Designing a minibinder against a Planosporangium mesophilum monooxygenase

The target was the antibiotic biosynthesis monooxygenase of Planosporangium mesophilum.

Target sequence: MTGVTTPTGRDHDLLTIIAALRAKPGKEQQLRQAAEAVVEPTRHEEGCIAYHLHQAIDDPTVFYFYENWAGPEALDAHMKTPHFQNFVATANDLLAGPIDIQRLRRIT

Starting binder: QVNLPSANFKNLEDAFKEIRKELEKLLKEVKEGKADKKQAQIDLQIINFYIQEFAEDPEKKEELMKLWKEVLEELKKQ

Structure prediction before any mutation:
Amino acid sequence: MTGVTTPTGRDHDLLTIIAALRAKPGKEQQLRQAAEAVVEPTRHEEGCIAYHLHQAIDDPTVFYFYENWAGPEALDAHMKTPHFQNFVATANDLLAGPIDIQRLRRIT
Amino acid sequence: QVNLPSANFKNLEDAFKEIRKELEKLLKEVKEGKADKKQAQIDLQIINFYIQEFAEDPEKKEELMKLWKEVLEELKKQ
Repeated sequence: MTGVTTPTGRDHDLLTIIAALRAKPGKEQQLRQAAEAVVEPTRHEEGCIAYHLHQAIDDPTVFYFYENWAGPEALDAHMKTPHFQNFVATANDLLAGPIDIQRLRRIT
Repeated sequence: QVNLPSANFKNLEDAFKEIRKELEKLLKEVKEGKADKKQAQIDLQIINFYIQEFAEDPEKKEELMKLWKEVLEELKKQ
């Protein structure tokens, strides 16, 4: 669901995830490359509505995934994919700390 | 390697028990020096996503996060 502003109205609310990643100093480009690599395979998952990688404008060590999922089952399936597992394994040595995960319900 | 049943988190009470059990198992393995550090760190990242399913049950979330952080701190000692 790229650019769509209106949900289709399903039994489950759209699940929005904001995942914040912080690179170790000097590992920003490697983290970016690993994070970029997970985007297209994730967008091909059945329950993935939106999946976008961002870098903070004022802090090059900080990245955000903005994600919309059809429901919690879709997110559970995502976490079992090889591309998610490979990303977590690669990022483990590049991250300054744990990934910060916010689960959101879209109001508008 | 984390061993959460992928098909069976049908309610939050069952999910809570399974996540706690997995974290306790992981903590024991780390304290005994039997865990692979890199795999344990990956498992913690995955478990962190599951813990966030408890956003509307802050007491259970806090309990799981406390145990999660305990595992993380034990891993840092290695």

All structures and binding outcomes here were predicted by computation, and none was measured.

1. K21R + Q41I was predicted to strengthen binding greatly over the starting design, and this candidate became the template for further swaps. Binder position 21, in helix 1, made no lasting target contact as either residue. In helix 2, Ile41 gave up glutamine's hydrogen bond to target Asn92 but still lay against it. The binder also shifted, bringing its Ala7 backbone into a hydrogen bond with target Asp76, Ile46 against Met79 and Phe49 against Leu75. Better seating may explain the gain, though neither swap was tested alone.

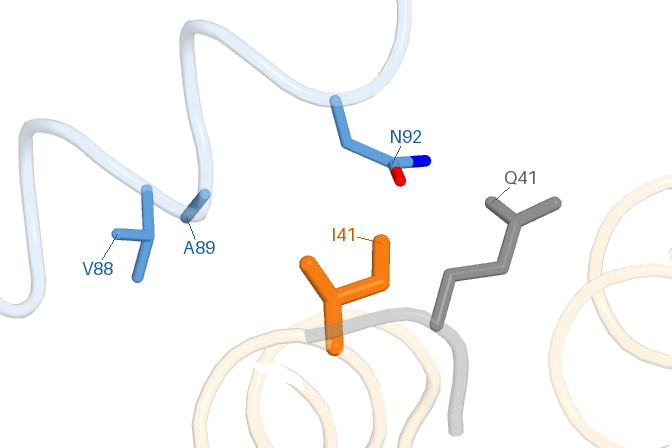
Q41I near target Val88, Ala89 and Asn92, with the old side chain gray, the new one orange and target residues blue. In every panel, a dashed line is a polar contact in that particular model; a bond that most other predictions lack is treated as absent in the text.

2. F49M + W68Y was expected to hurt, so the template stayed. The binder's Phe49, in helix 2, had rested against a hydrophobic patch formed by target Leu75, Met79, Phe84 and Ile101. Methionine kept that patch except for Phe84. In helix 3, Tyr68 met target Pro98 as tryptophan had. Either the lost aromatic contact or the smaller ring at 68 could have been responsible.

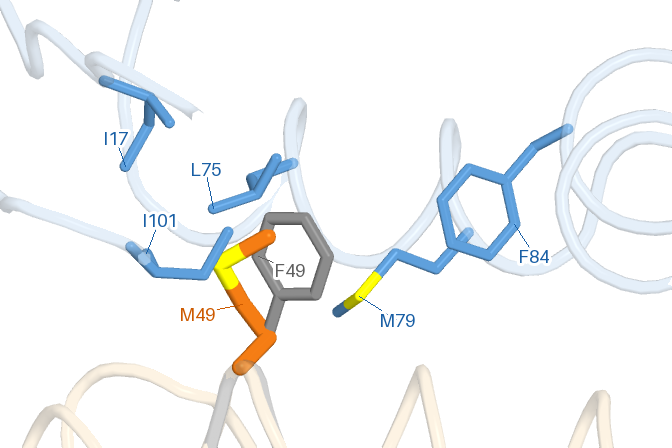
F49M among target Ile17, Leu75, Met79, Phe84 and Ile101.

3. I41L alone was predicted to be highly damaging and was discarded. Leucine still touched target Asn92, but the neighboring binder residue Ile42 lost target Val88. Leucine and isoleucine share a size and an oily character, differing in where they branch, so shape probably mattered here. The modest contact change did not fully explain so large an effect.

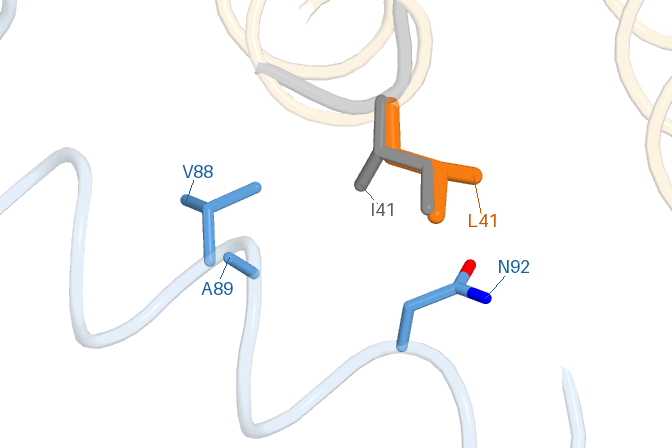
I41L beside target Val88, Ala89 and Asn92.

4. I41P + E53H was predicted to destabilize the complex and was not kept. Pro41 only grazed target Val88 and Asn92, and proline, lacking a backbone NH, may have strained helix 2. Farther along that helix, His53 replaced glutamate's salt bridge to target Arg103 with a hydrogen bond and side-chain contact. Binder Lys38 also lost target Ala89, and the Gln52 backbone lost its hydrogen bond to Arg103.

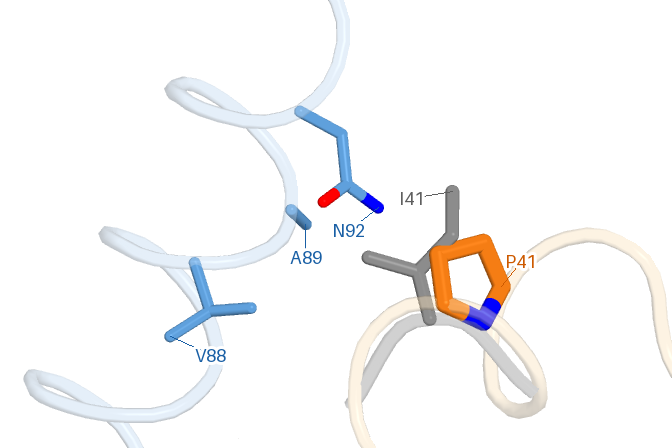
I41P beside target Val88, Ala89 and Asn92.

5. P5A + N48D + E53V + L72M was predicted to diminish binding, leaving the template unchanged. In helix 2, Asp48 lost asparagine's hydrogen bond to the backbone of target Ile99, perhaps because a carboxylate cannot donate one. Val53 traded the Arg103 salt bridge for a backbone hydrogen bond and contact with target Leu75 and Met79. Loop position 5 and helix 3 position 72 stayed peripheral. The binder shifted, gaining some contacts but separating its Ala7, Lys38 and Ile41 from target Asp76, Ala89 and Asn92, respectively.

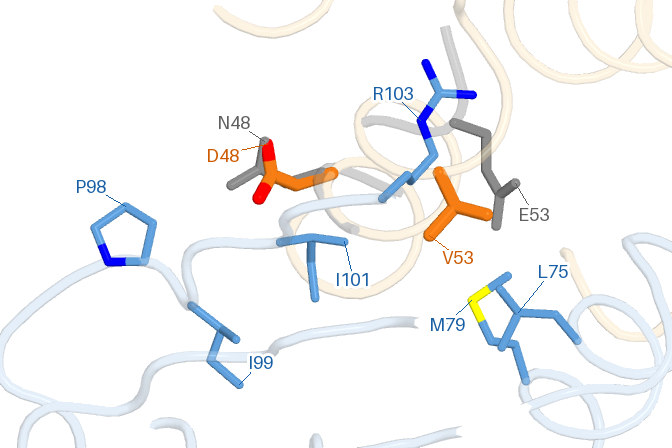
E53V and N48D near target Leu75, Met79, Pro98, Ile99, Ile101 and Arg103, with the old binder overlaid on the new pose.

6. K38R was expected to help, and it entered the template. Lysine at this helix 2 position had leaned against target Ala89. Arginine preserved that contact and added a hydrogen bond to target Asn86. Its longer reach and broad guanidinium group, rich in hydrogen-bond donors, probably made this possible without a change of charge.

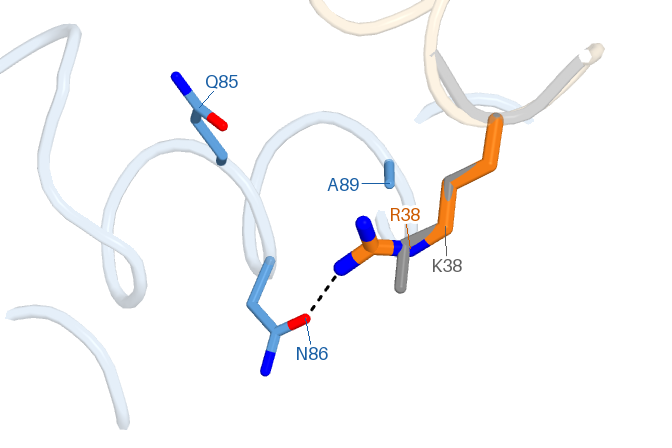
K38R near target Gln85, Asn86 and Ala89.

7. I42V + N48H + F49Y + E53R, all in helix 2, was predicted to weaken binding and was set aside. Val42 retained target Gln85, Val88 and Ala89, while His48 kept the hydrogen bond to Ile99 and exchanged Ile101 for Pro98. Tyr49 reached target Arg103 but lost Phe84. Arg53 placed a positive charge close to Arg103, making repulsion a plausible contributor. Elsewhere, binder Gln45 gained target Ile99 while Tyr50 lost Met79.

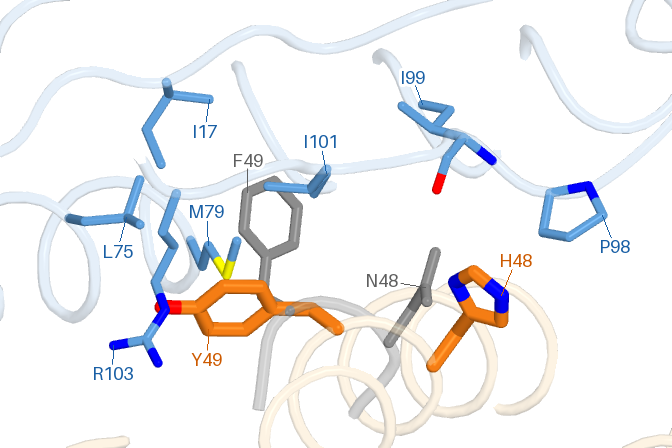
F49Y and N48H near target Ile17, Leu75, Met79, Pro98, Ile99, Ile101 and Arg103.

8. R38K + I41L + N48E + L72K was predicted to destabilize the complex severely, and the template stood. Lys38 forfeited the hydrogen bond to target Asn86, and Glu48 the one to the Ile99 backbone. Leu41 stayed against target Asn92, which Lys72 only brushed, while binder Ile42 lost Ala89. The outcome was consistent with earlier results, since the candidate reversed a favorable swap and repeated an unfavorable one.

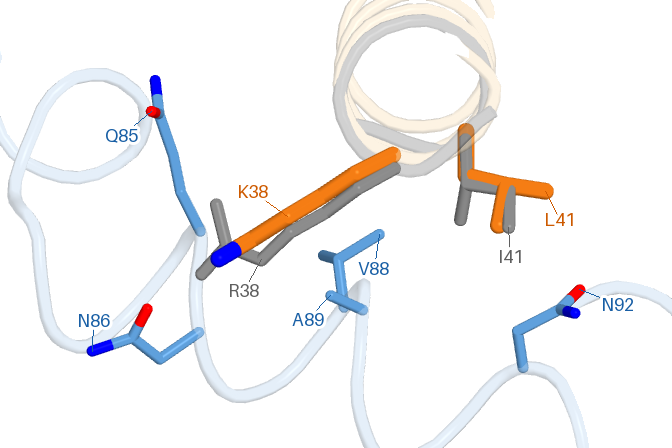
R38K and I41L near target Gln85, Asn86, Val88, Ala89 and Asn92.

9. E53L + F54Y was predicted to boost binding, and both swaps were carried forward. Glu53 had by then simply rested against target Arg103. Leucine kept that contact, added a backbone hydrogen bond to it, and reached target Leu75 and Ile101, plausibly extending the hydrophobic interface. Tyr54, next along helix 2, skimmed target Pro72 and Arg103, where phenylalanine had made no lasting contact. Binder Glu56 gained a salt bridge to Arg103, Gln45 a hydrogen bond to Asn92, and Met65 contact with Pro98, although Ala7 lost its contacts and Phe49 lost Leu75.

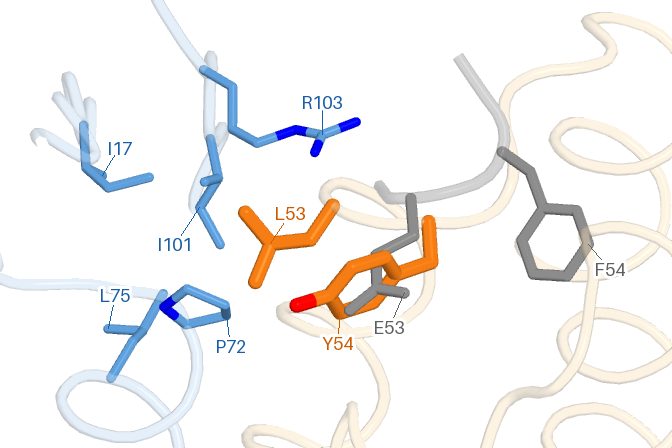
E53L and F54Y near target Ile17, Pro72, Leu75, Ile101 and Arg103.

10. I41E + Y54H was expected to hurt badly and was dropped. Glu41 still met target Asn92 but brought a negative charge close to Asp93, a likely source of repulsion. His54 lost tyrosine's faint contacts. The disturbance spread along the interface: the binder's Ser6 backbone and Arg38 lost hydrogen bonds to target Asp76 and Asn86, respectively, and Ile46 left Met79.

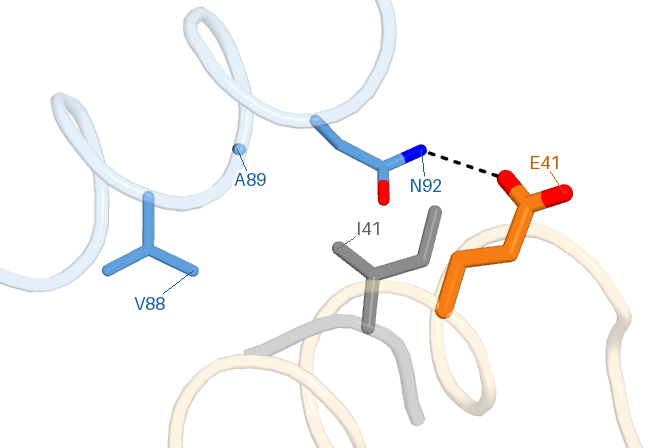
I41E beside target Val88, Ala89 and Asn92.

11. F49A + Q52G was predicted to be tolerated, with no clear gain, so the template remained. Ala49 had only faint contact with target Met79 and Ile101 and none with Phe84. Gly52, also in helix 2, scarcely reached Ile101, against which glutamine had rested. The contacts did not explain why removing so much side chain cost so little. One swap might have offset the other, but Phe49 evidently was not indispensable.

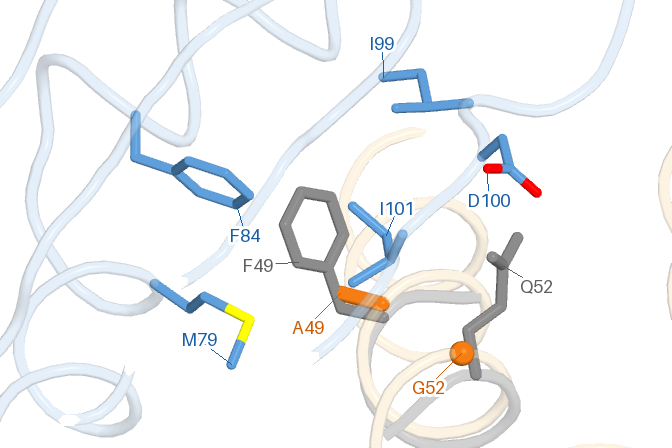
F49A and Q52G near target Met79, Phe84, Ile99, Asp100 and Ile101.

12. P5N + E29K + D36E + Q52G was predicted to be advantageous and became the new template. Binder Asn5 brushed target Lys80 as well as Asp76, which proline had already grazed. Position 29 in helix 1 and loop position 36 had no lasting target contact before or after. Gly52 again loosened the contact with target Ile101 and just reached Arg103, while binder Ile42 lost Val88 and Leu53 lost Ile101. These changes offered no clear explanation, and no single swap could be credited.

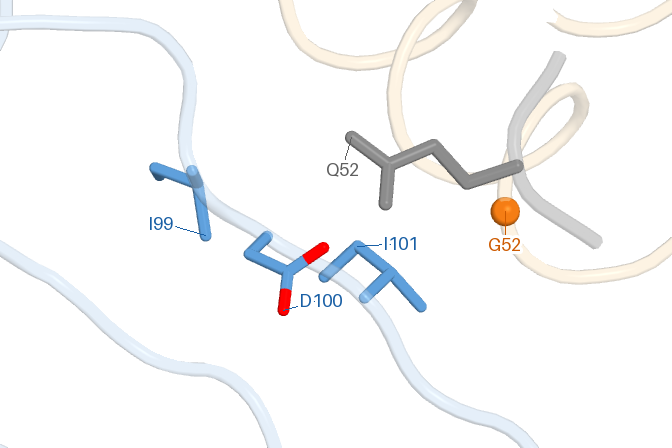
Q52G near target Ile99, Asp100 and Ile101.

13. N5R was predicted to leave binding essentially unchanged and was not adopted. Asparagine had lightly touched target Asp76 and Lys80, and arginine grazed only Asp76. No salt bridge formed despite the opposite charges, suggesting that this loop position lay too far toward the edge to matter much.

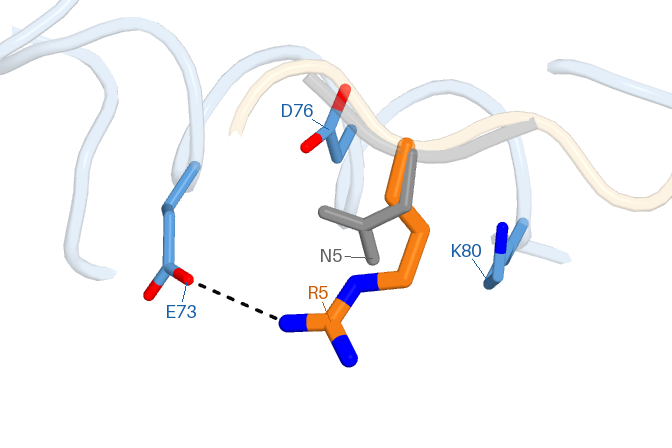
N5R near target Glu73, Asp76 and Lys80.

14. S6W + Y50R was predicted to weaken binding, and neither swap was kept. The binder's loop residue Ser6 had hydrogen-bonded to target Asp76 through both backbone and side chain, whereas bulky tryptophan only brushed it. In helix 2, Tyr50 had hydrogen-bonded to Asp76 while lying against target Met79. Arg50 formed a salt bridge with Asp76 but lost Met79. The new charge pair apparently could not make up for the lost hydrogen bonds and packing.

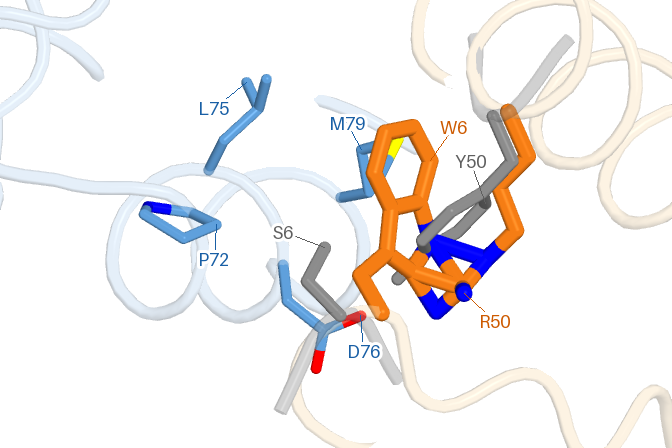
S6W and Y50R near target Pro72, Leu75, Asp76 and Met79.

15. I41D + I42L was predicted to diminish binding sharply, so the template held. Asp41 kept contact with target Asn92 and even hydrogen-bonded to it. Leu42 retained target Gln85 but moved from Ala89 toward Phe84 and Val88, and binder Arg38 also lost Ala89. The cost of partly burying a charge, or altered packing along this target helix, may have outweighed the new bond.

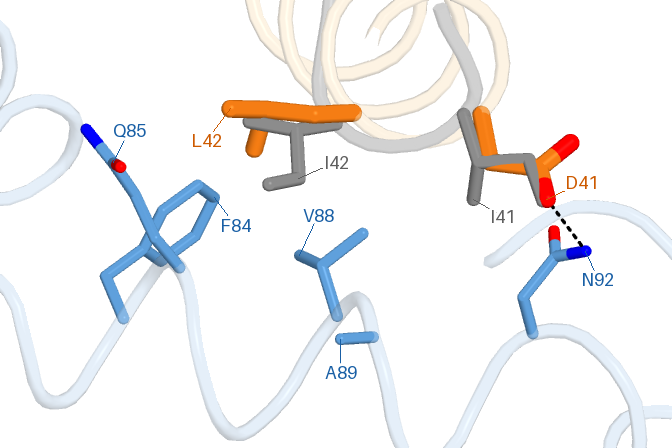
I42L and I41D near target Phe84, Gln85, Val88, Ala89 and Asn92.

16. I41A + Y50V was expected to hurt greatly and was discarded. The smaller side chains still reached their partners, Ala41 meeting target Asn92 and Val50 meeting Met79. Valine, however, had no hydroxyl to bond with target Asp76, and binder Ile46 lost Met79. New contacts from binder Leu53 and Glu56 to target Arg103 apparently did not compensate for the thinner packing.

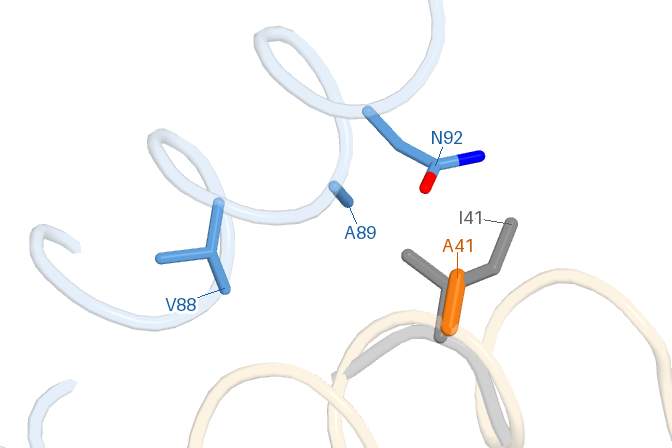
I41A beside target Val88, Ala89 and Asn92.

17. S6A + R38N + I41K + Y50W was predicted to be severely damaging, and the template stayed. Ala6 and the shorter Asn38 lost steady contact with the target, while Trp50 kept Met79 but not the hydrogen bond to Asp76. Lys41 remained against target Asn92 and gained a salt bridge to Asp93. Packing also rearranged, with binder Ile46 and Phe49 leaving Met79 and Leu53 arriving there. The lost hydrogen bonds to Asp76 and Asn86 probably contributed, so the lysine could not be judged separately.

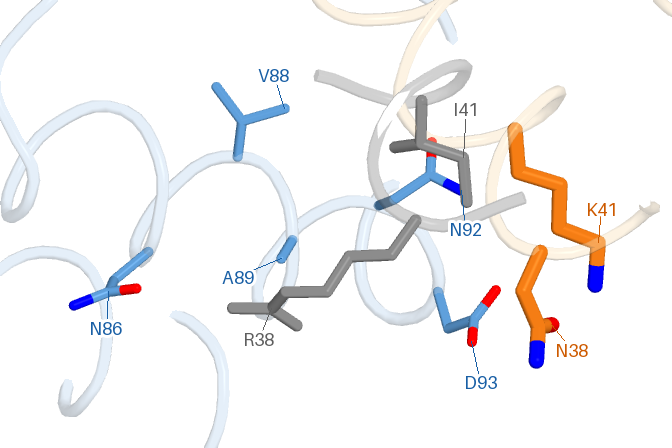
I41K and R38N near target Asn86, Val88, Ala89, Asn92 and Asp93.

18. I41H + Q45M was predicted to be roughly neutral and did not replace the template. His41 both lay against target Asn92 and hydrogen-bonded to it. One helical turn away, Met45 kept glutamine's contact with target Val88 and extended to Ile99. Binder Ile42 regained Val88, and Asn48 settled against Pro98 and Ile99. Histidine may have suited the site, or the extra hydrophobic contact may have covered its cost.

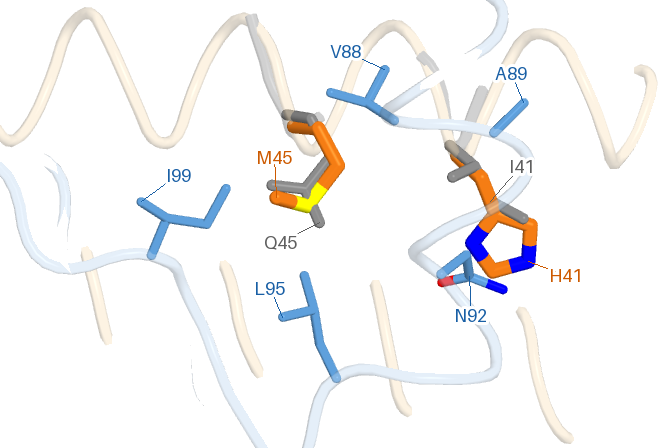
Q45M and I41H near target Val88, Ala89, Asn92, Leu95 and Ile99.

The best design overall was candidate 12, carrying P5N + K21R + E29K + D36E + K38R + Q41I + Q52G + E53L + F54Y. It was predicted to bind far more strongly than the starting design, and its interface was modelled with confidence.

Final binder: QVNLNSANFKNLEDAFKEIRRELEKLLKKVKEGKAEKRQAIIDLQIINFYIGLYAEDPEKKEELMKLWKEVLEELKKQ

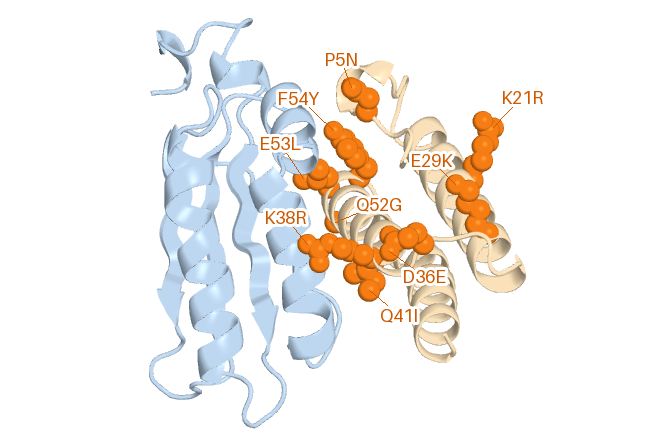
The whole final complex, with the target pale blue, the binder pale orange and side chains that differ from the start as orange spheres.

The predictions favored a binder whose helix 2 laid hydrophobic side chains along the target: Ile41 against Asn92, Ile42 against Gln85 and Ala89, Ile46 against Met79, and Leu53 against Ile17 and Leu75. Binder Phe49 covered target Met79, Phe84 and Ile101, although alanine was tolerated there alongside Gly52. Binder Gln45 met target Val88, and Met65 and Trp68 from helix 3 met Pro98.

Around this core, the predictions favored well-placed hydrogen bonds. Arginine at binder position 38, reaching target Asn86, was the only gain isolated to a single swap. The favored design also used a small hydroxyl at 6 and an aromatic hydroxyl at 50 to engage target Asp76, an asparagine at 48 to bond with the Ile99 backbone, and the backbone at 53 to bond with Arg103.

Binder position 41 appeared to need the most care. Isoleucine was favored, histidine was tolerated together with Met45, and leucine alone was predicted to be highly damaging. Candidates with proline, alanine or a charge there also fared worse, though always in the company of other swaps. With the same caveat, the predictions argued against acids at 48, a positive charge at 53 beside target Arg103, and giving up the hydrogen bonds to Asp76, even in return for a salt bridge.